# Minibinder design against a gamma-glutamylcyclotransferase family protein

The target is a gamma-glutamylcyclotransferase family protein from Actinomycetes.

Target sequence: MSHDRPRLAQAPQRLFVYGSLTFPGVLAVLLGRVPQLTPGAATGWRAAALRDRLFPGLVPAAGGGSPQVVKGQVVAGLSAAEWAILDDFEGPLYDLRRLRLDDGTTAHAYVCTADTLVLDTDWDRAAFAAGHLSSYLSMCSGWLARSTVPGA

Starting binder sequence: SLPEEFKEKLKELLEKKDFEGYLKTLREMFRYANKRTGKGRKKLDEEVAKALIDFNKLFEEYLKEQAEKQ

Computed backbone of the complex, before any changes:
């Protein structure tokens, strides 16, 4: 009870994902299923690489040059328990904010608030998939086991 | 060691593109691994991760095909 998830007090419905949660295998290991996914995009945002992290942070695109668009997936139909799992998994580097997507609909997204970690380069999803996804899936599996283990 | 029936079932489910059955089987393997703490757990996690990579590739092709239909 004192272990509340204040970000979820907003009663979010749809989640826009742009990083590791765009991989169906990651959602599958965390949730035990692949929830409803539809393509989504948000102009004015970028999925930035983060210092010493494999996963990205969603931040506003800096001014100058062409407008940036971040592409991802809209996750729908998450239960309260599934929201709790994902919110715990995302951890403290993010705030959960409502965004207007390019199709005019809204969704919540985990926006990075750790400005000092944000790099000038965008996160490279293909490089992550090629070099890190397998070990990342193992890490997700281990993380989930520790979250539900009855105790050591 | 990992029960052979899981591996055979995963192959069959992947060939059928039965993604829900595939995930159910992986979850059963995962629960099996959690009950066998410590020894052999790293290998089981690696086997699960490999199966999830195969699943991920096929499911992403499906999502790409669905997006192209729009």
């Amino acid at each position: 009870m004192s272990h509340d998830r204040p970000r979820l007090a907003q009663a979010p419905q749809r989640l826009f994902v742009y990083g590791s949660l765009t991989f169906p295998g990651v959602l599958a290991v965390l949730l035990g299923r692949v929830p409803q996914l539809t393509p989504g995009a948000a102009t004015g945002w970028r999925a930035a690489a983060l210092r010493d992290r494999l996963f990205p942070g969603l931040v506003p695109a800096a001014g100058g040059g062409s407008p940036q668009v971040v592409k991802g997936q809209v996750v729908a139909g998450l239960s309260a328990a599934e929201w709790a799992i994902l919110d715990d998994f995302e951890g403290p580097l993010y705030d959960l904010r409502r965004l207007r997507l390019d199709d005019g609909t809204t969704a919540h997204a985990y926006v990075c608030t750790a400005d000092t970690l944000v790099l000038d380069t965008d996160w490279d999803r293909a490089a992550f998939a090629a070099g890190h996804l397998s070990s990342y899936l193992s890490m997700c599996s281990g993380w989930l086991a520790r979250s539900t283990v009855p105790g050591a | 060691s990992l029960p052979e029936e899981f591996k055979e079932k995963l192959k069959e489910l992947l060939e059928k593109k039965d993604f829900e059955g595939y995930l159910k089987t992986l979850r059963e393997m995962f629960r099996y691994a959690n009950k066998r703490t410590g020894k052999g757990r790293k290998k089981l996690d690696e086997e699960v991760a490999k199966a999830l990579i195969d699943f991920n590739k096929l499911f992403e092709e499906y999502l790409k095909e669905q997006a192209e239909k729009q």

All structures and changes in binding described here are computational predictions, unconfirmed by measurement.

## 1. E60D

E60D, in binder helix 3, ranks far lower than the starting sequence, which remains the template (the best design so far). Binder E60 rests against target P24 and forms a salt bridge with target R125. With aspartate, the binder has no reliable placement on the target. The charge is unchanged but the side chain is one methylene shorter, so the salt bridge probably depends on glutamate's reach.

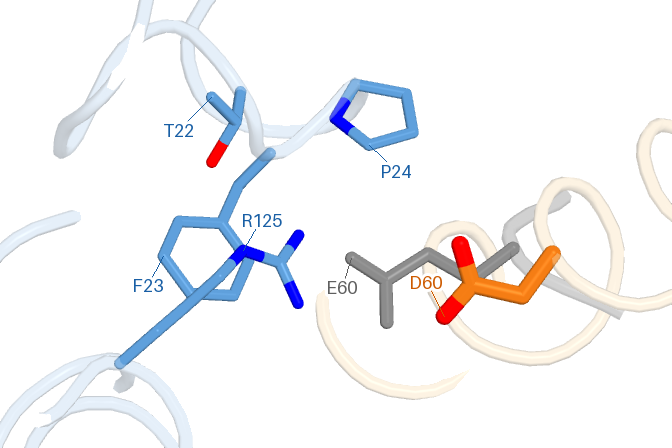
E60D is shown with the old side chain in gray, the new one in orange, and target T22, F23, P24 and R125 in blue. In every panel, a dashed line is a polar contact in that particular model; the text follows the consensus of the predictions, so the two can differ.

## 2. L52M

Predicted affinity falls sharply with L52M. In the template, this helix 3 leucine makes hydrophobic contact with target V29 and L137, whereas the mutant's binding mode is uncertain. Methionine is also nonpolar, but its flexible, unbranched chain may fit this surface less snugly.

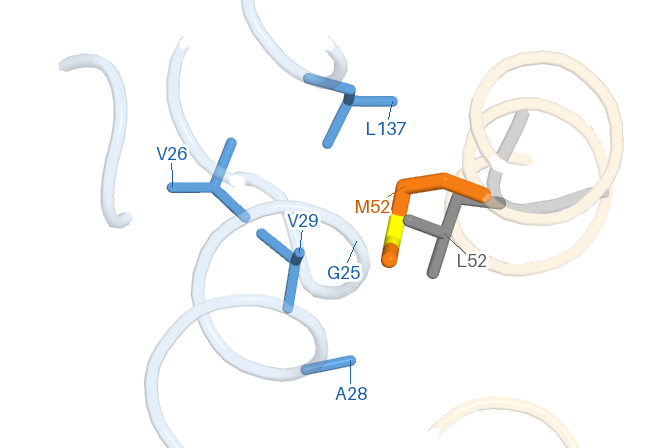
L52M is overlaid on the template's pose near target A28, V29 and L137.

## 3. L52A/F59L/L63K

The helix 3 mutations L52A/F59L/L63K are predicted to weaken binding greatly. In the template, binder L52 meets target V29 and L137, binder F59 covers target P24 and V34, and binder L63 grazes target P24 and L37. No dependable complex emerges for the mutant. Shrinking two hydrophobic side chains and charging a third plausibly removes too much nonpolar contact, though their effects cannot be separated.

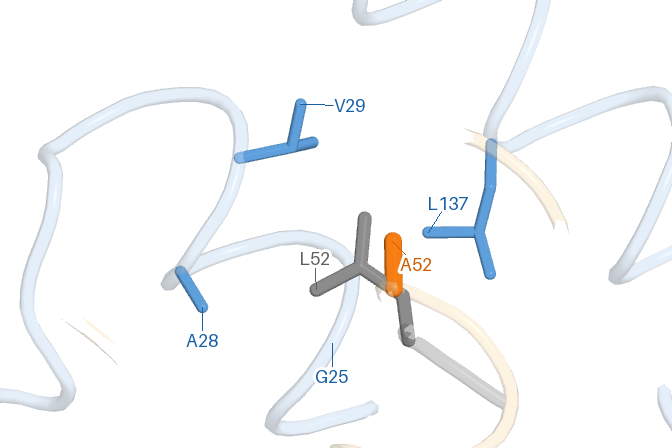
L52A is superimposed on the template's pose beside target A28, V29 and L137.

## 4. N56I

N56I ranks far below the template. Binder N56, in helix 3, sits against target F23 and G25 and hydrogen-bonds to the G25 backbone. Isoleucine is similar in size, but its side chain cannot make that bond, which may be why the mutant finds no well-defined position.

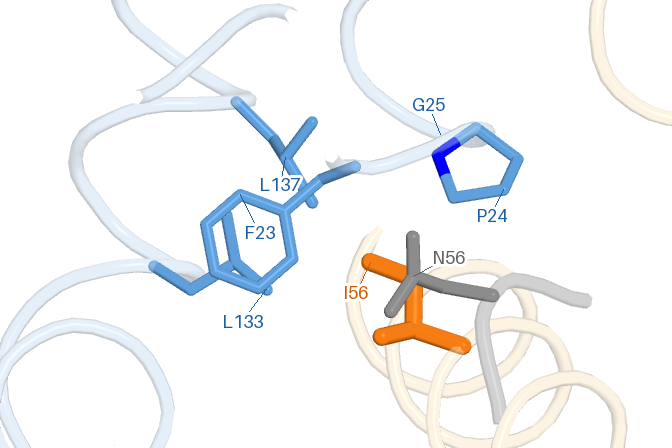
N56I appears with target F23, P24, G25, L133 and L137.

## 5. L52Y/F55K/A67G

With L52Y/F55K/A67G, all in helix 3, predicted affinity falls steeply. The template uses L52 to contact target V29 and L137, and F55 to contact target P24, A28 and V34, while its A67 has no consistent partner. The mutant cannot be placed with confidence. Lysine is a poor chemical match for the nonpolar patch under binder F55, and glycine can loosen a helix, but this design isolates none of the three mutations.

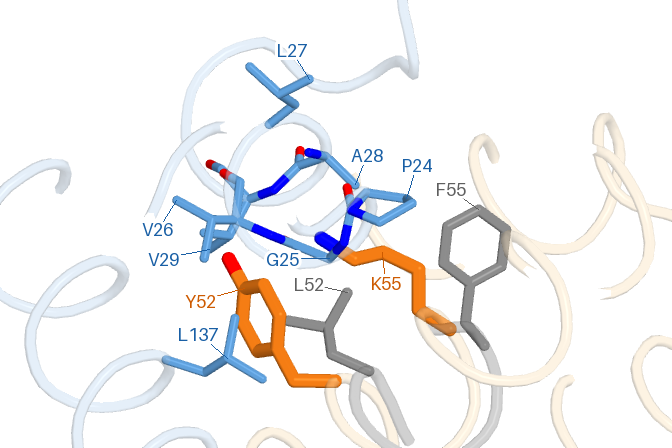
L52Y and F55K are laid onto the template's pose near target P24, A28, V29 and L137.

## 6. L23Q/F30W/R41Y

L23Q/F30W/R41Y is predicted to weaken binding substantially. In binder helix 2, L23 lies against target R33 and F30 brushes target S141, while the binder's loop residue R41 just reaches target S141 and A145. The mutant's contacts are too uncertain to read. Lost hydrophobic packing at position 23 or added bulk at position 30 could contribute, as could the altered loop.

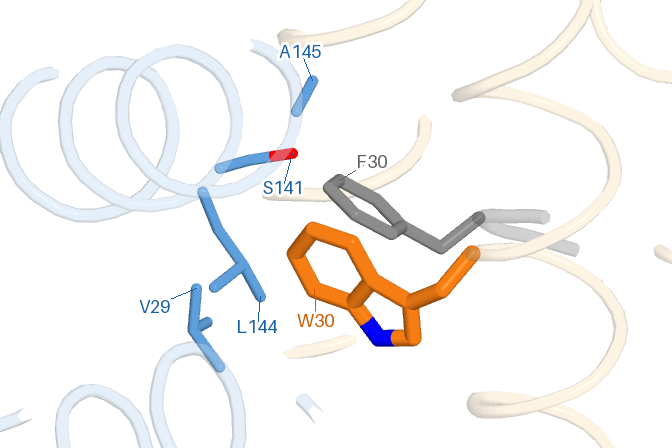
F30W is drawn with target V29, S141, L144 and A145.

## 7. N56W

The N56W design ranks much lower than the template. The asparagine's fit against target F23 and G25 gives way to an unresolved binding mode. Tryptophan has a hydrogen-bond donor, but its large ring probably cannot present it to the target G25 backbone. Together with N56I, this suggests a need for a compact polar group.

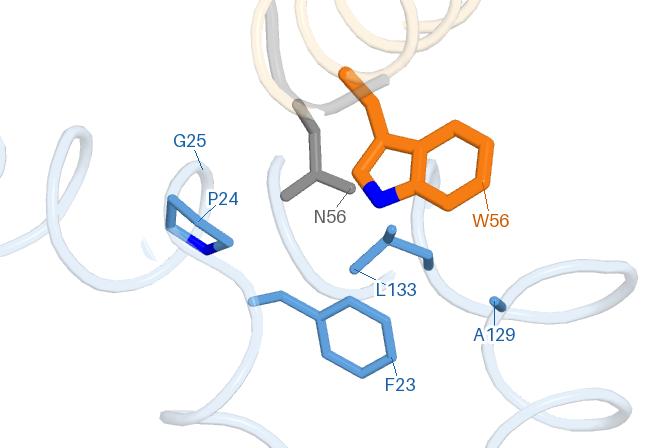
N56W is shown among target F23, P24, G25, A129 and L133.

## 8. F30Y/K42R/L52Y

Predicted affinity rises with F30Y/K42R/L52Y, and this design becomes the template. Where binder F30 only skimmed target S141, Y30 packs against it and hydrogen-bonds to its backbone, as the added hydroxyl allows. Binder Y52 lies over target A28 and V29, whereas leucine contacted V29 and L137. Binder loop position 42 has no stable target contact as either lysine or arginine.

The tyrosines offer the likeliest explanation, although no mutation is tested alone. L52Y also occurs in design 5, so the loss there probably involves its accompanying mutations.

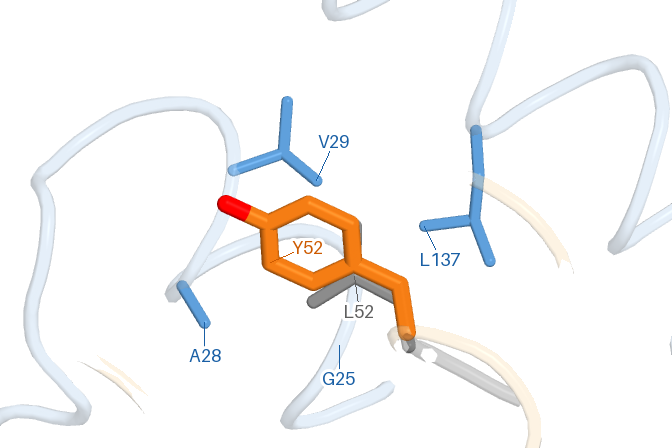
L52Y is pictured with target G25, A28, V29 and L137.

## 9. E60D

On the new template, E60D is predicted to weaken binding severely. Binder E60 still contacts target P24 and pairs with target R125, and shortening it again leaves no trustworthy complex. The same result in two backgrounds supports the inference that length matters here along with charge.

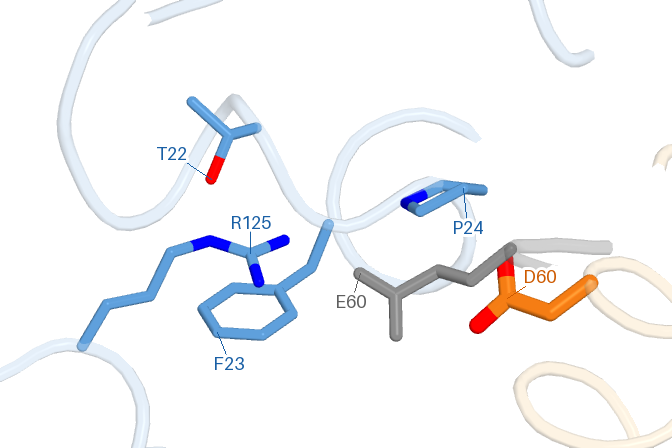
E60D is seen beside target T22, F23, P24 and R125.

## 10. Y30F/A49F/Y52L

Y30F/A49F/Y52L ranks far lower than the template. It reverts both tyrosines and enlarges a helix 3 alanine that lightly touches target S134, L137 and S138. The binder shifts, with its new F49 against target L137 and S138. Binder position 30 trades its hydrogen bond to target S141 for contact with target A28, and position 52 moves from target A28 and V29 to G25.

Elsewhere, binder L23 leaves target A28 and R33 for V34, binder R27 switches its hydrogen bond from the backbone of target G32 to that of V34, and binder R41 gains contact with target L144. The bulky F49 may force this less favorable arrangement, but the reversions could also account for the loss.

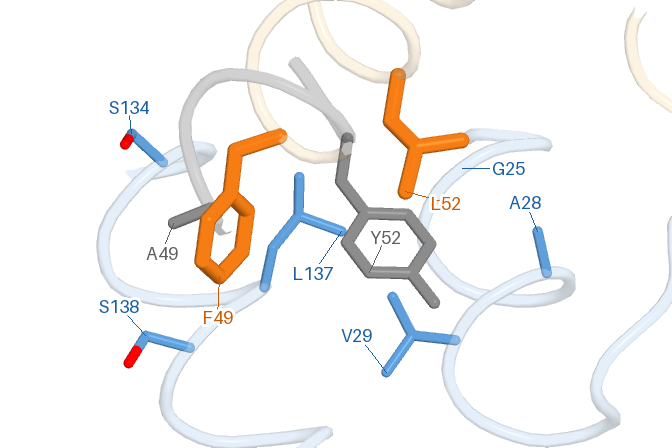
Y52L and A49F are displayed with target G25, A28, V29, S134, L137 and S138.

## 11. N34F

N34F, in helix 2, is predicted to strengthen binding and is carried into the template. Neither asparagine nor phenylalanine makes lasting contact with the target here, and the hydrogen bond from binder Y30 to target S141 disappears. The contacts do not explain the gain, though they suggest that this bond is dispensable.

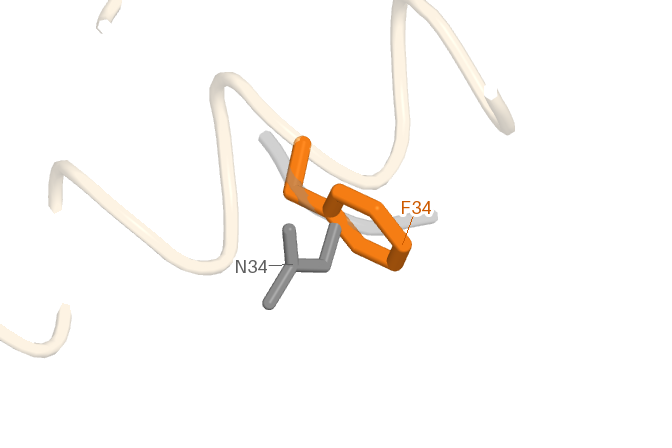
N34F is shown with no target residue close enough to draw.

## 12. L63I

Predicted affinity falls a long way with L63I. Binder L63 makes only glancing contact with target P24 and L37, yet the mutant has no convincing bound position. So light a contact hardly explains the loss. One possibility is that isoleucine, which branches next to the backbone, suits helix 3 less well.

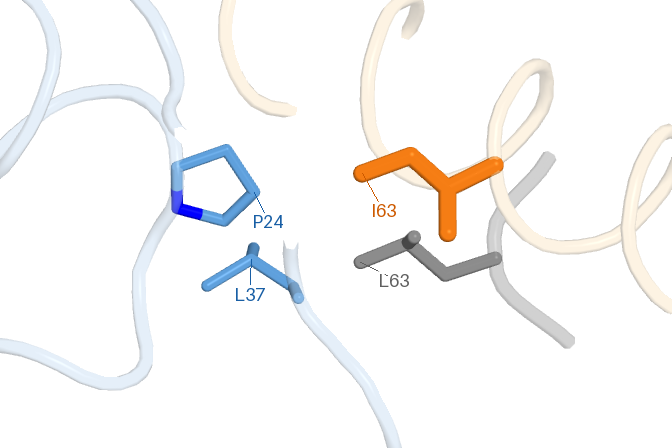
L63I appears alongside target P24 and L37.

## 13. R27T

R27T ranks far beneath the template. From helix 2, binder R27 hydrogen-bonds to the backbone of G32 in a target loop. With threonine, the binder's placement becomes unreliable. Threonine can also donate a hydrogen bond but is probably too short to span this gap.

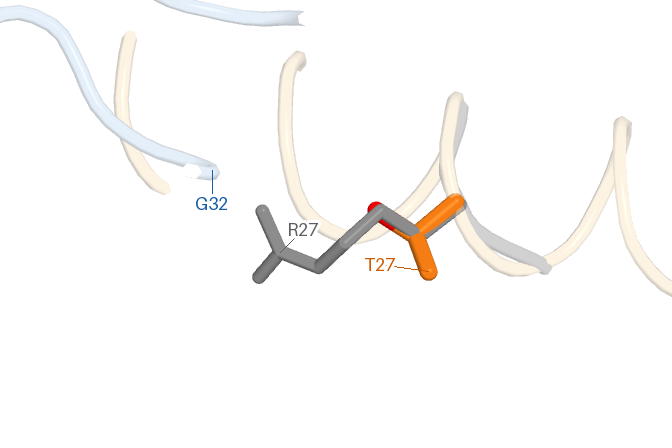
R27T is overlaid on the template's pose next to target G32.

## 14. N56E

N56E is predicted to weaken binding greatly. The template's N56 contacts target F23 and bonds to the target G25 backbone, while the mutant yields no clear interface. Glutamate is longer and, when charged, has no side-chain hydrogen to donate. All three replacements at this position are consistent with a need for asparagine's small, neutral amide.

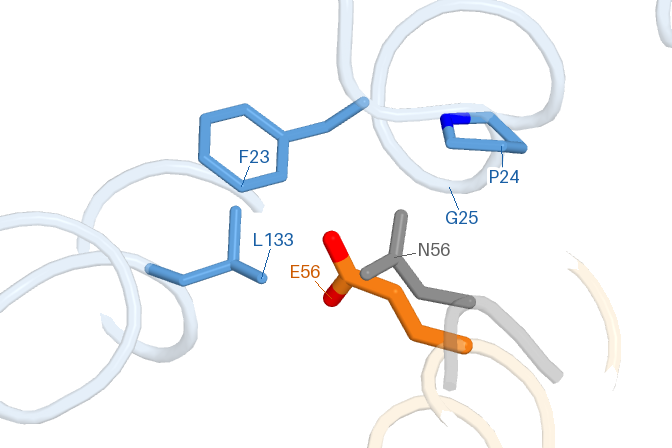
N56E is superimposed on the template's pose near target F23, P24, G25 and L133.

## 15. R31E

With R31E, the design ranks lower than the template. This helix 2 position has no persistent target contact before or after, but binder R27 loses its hydrogen bond to target G32. The new glutamate lies about one helical turn from R27 and might draw it away from the target.

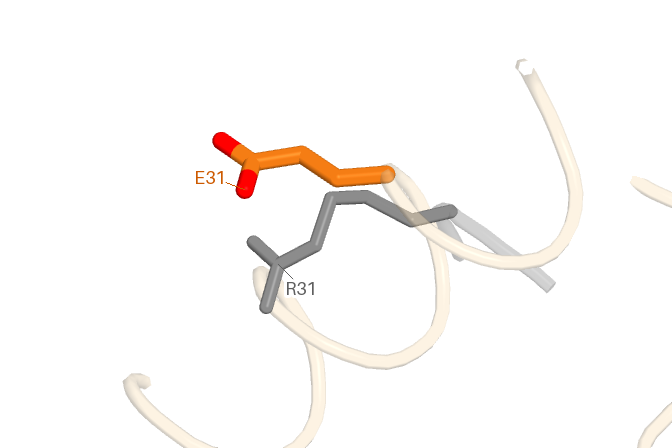
R31E is pictured without target residues, as none lies near enough.

## 16. A67L

Predicted affinity falls sharply with A67L, near the binder's C terminus in helix 3. Alanine has no regular target partner, whereas leucine reaches target P39, and binder F34 also gains contact with target A145. These additions do not account for the loss, and they show that more contact need not mean a higher rank.

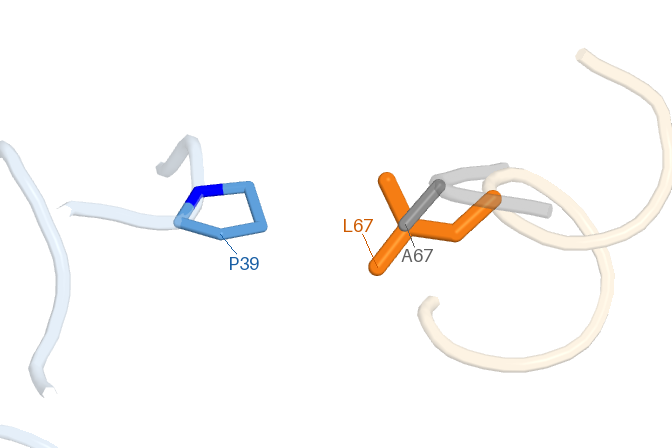
A67L is drawn beside target P39.

## 17. E46D

E46D ranks higher and becomes part of the template. Neither acid at this helix 3 position engages the target steadily, but the nearby binder loop residue L44 gains hydrophobic contact with target L137. The benefit may be indirect, with the shorter side chain favoring a local conformation that brings L44 to the target.

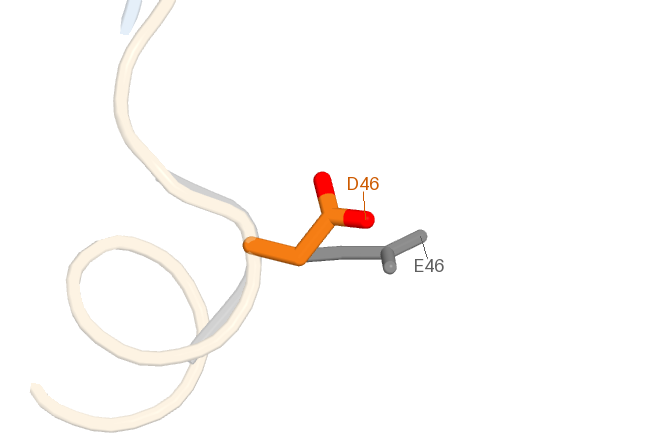
E46D is shown with no target residue within drawing range.

## 18. A49G/F55Y/F59M

A49G/F55Y/F59M is predicted to weaken binding considerably. In the template, A49 grazes target S134, and binder F55 and F59 share target P24 and V34, with F55 also reaching target A28. The mutant settles into no credible pose. A hydroxyl on this nonpolar patch, the loss of a ring and a helix-loosening glycine are all possible causes.

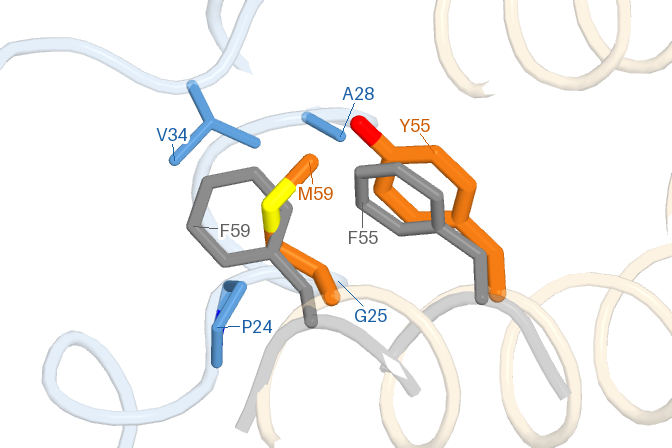
F55Y and F59M appear with target P24, G25, A28 and V34.

## 19. L23Q/I53H/F59I

L23Q/I53H/F59I ranks much lower than the template. Before mutation, binder L23 contacts target A28 and R33, binder I53 nestles against target L133, S134 and L137, and binder F59 covers target P24 and V34. Afterward, the bound arrangement is uncertain. Making two hydrophobic contacts polar and removing an aromatic ring probably erodes the packing, though no one mutation can be blamed.

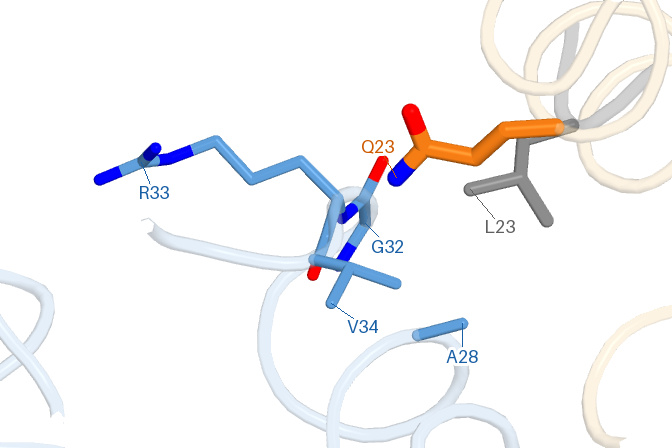
L23Q is laid onto the template's pose beside target A28, G32, R33 and V34.

## The best design and what the predictions favor

Design 17 is the best overall and ranks far higher than the start. It carries F30Y/N34F/K42R/E46D/L52Y, and its interface is predicted with confidence.

Final binder sequence: SLPEEFKEKLKELLEKKDFEGYLKTLREMYRYAFKRTGKGRRKLDDEVAKAYIDFNKLFEEYLKEQAEKQ

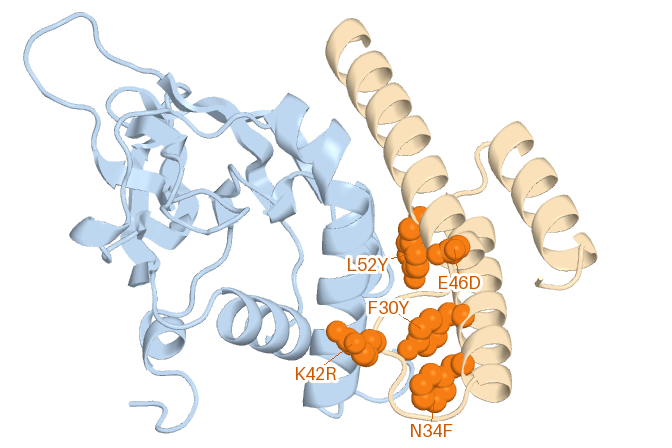
The whole final complex shows the target in pale blue and the binder in pale orange, with side chains that differ from the start as orange spheres.

The predictions favor a hydrophobic face on binder helix 3: Y52 on target A28 and V29, I53 on target L133, S134 and L137, and the rings of F55 and F59 on target P24 and V34. Two binder leucines extend this face, L23 on target A28 and R33, and L44 on target L137, S138 and S141, with its backbone also hydrogen-bonding to S138. Support for these side chains comes mostly from modelled contacts and combined mutations.

Three polar binder positions appear to need a particular reach and chemistry: a long donor, R27, for the target G32 backbone; a small amide, N56, for the target G25 backbone; and the longer acid, E60, for target R125. The predictions also favor binder F34 and D46, despite their lack of steady target contact, and Y30, R42 and Y52 as a set.

On the same predicted evidence, a binder should avoid shortening R27 or E60, replacing N56, and shrinking or adding charge to the hydrophobic face. L52M, L63I, R31E and A67L are each disfavored too, so even a conservative or peripheral mutation can lower predicted affinity for this target.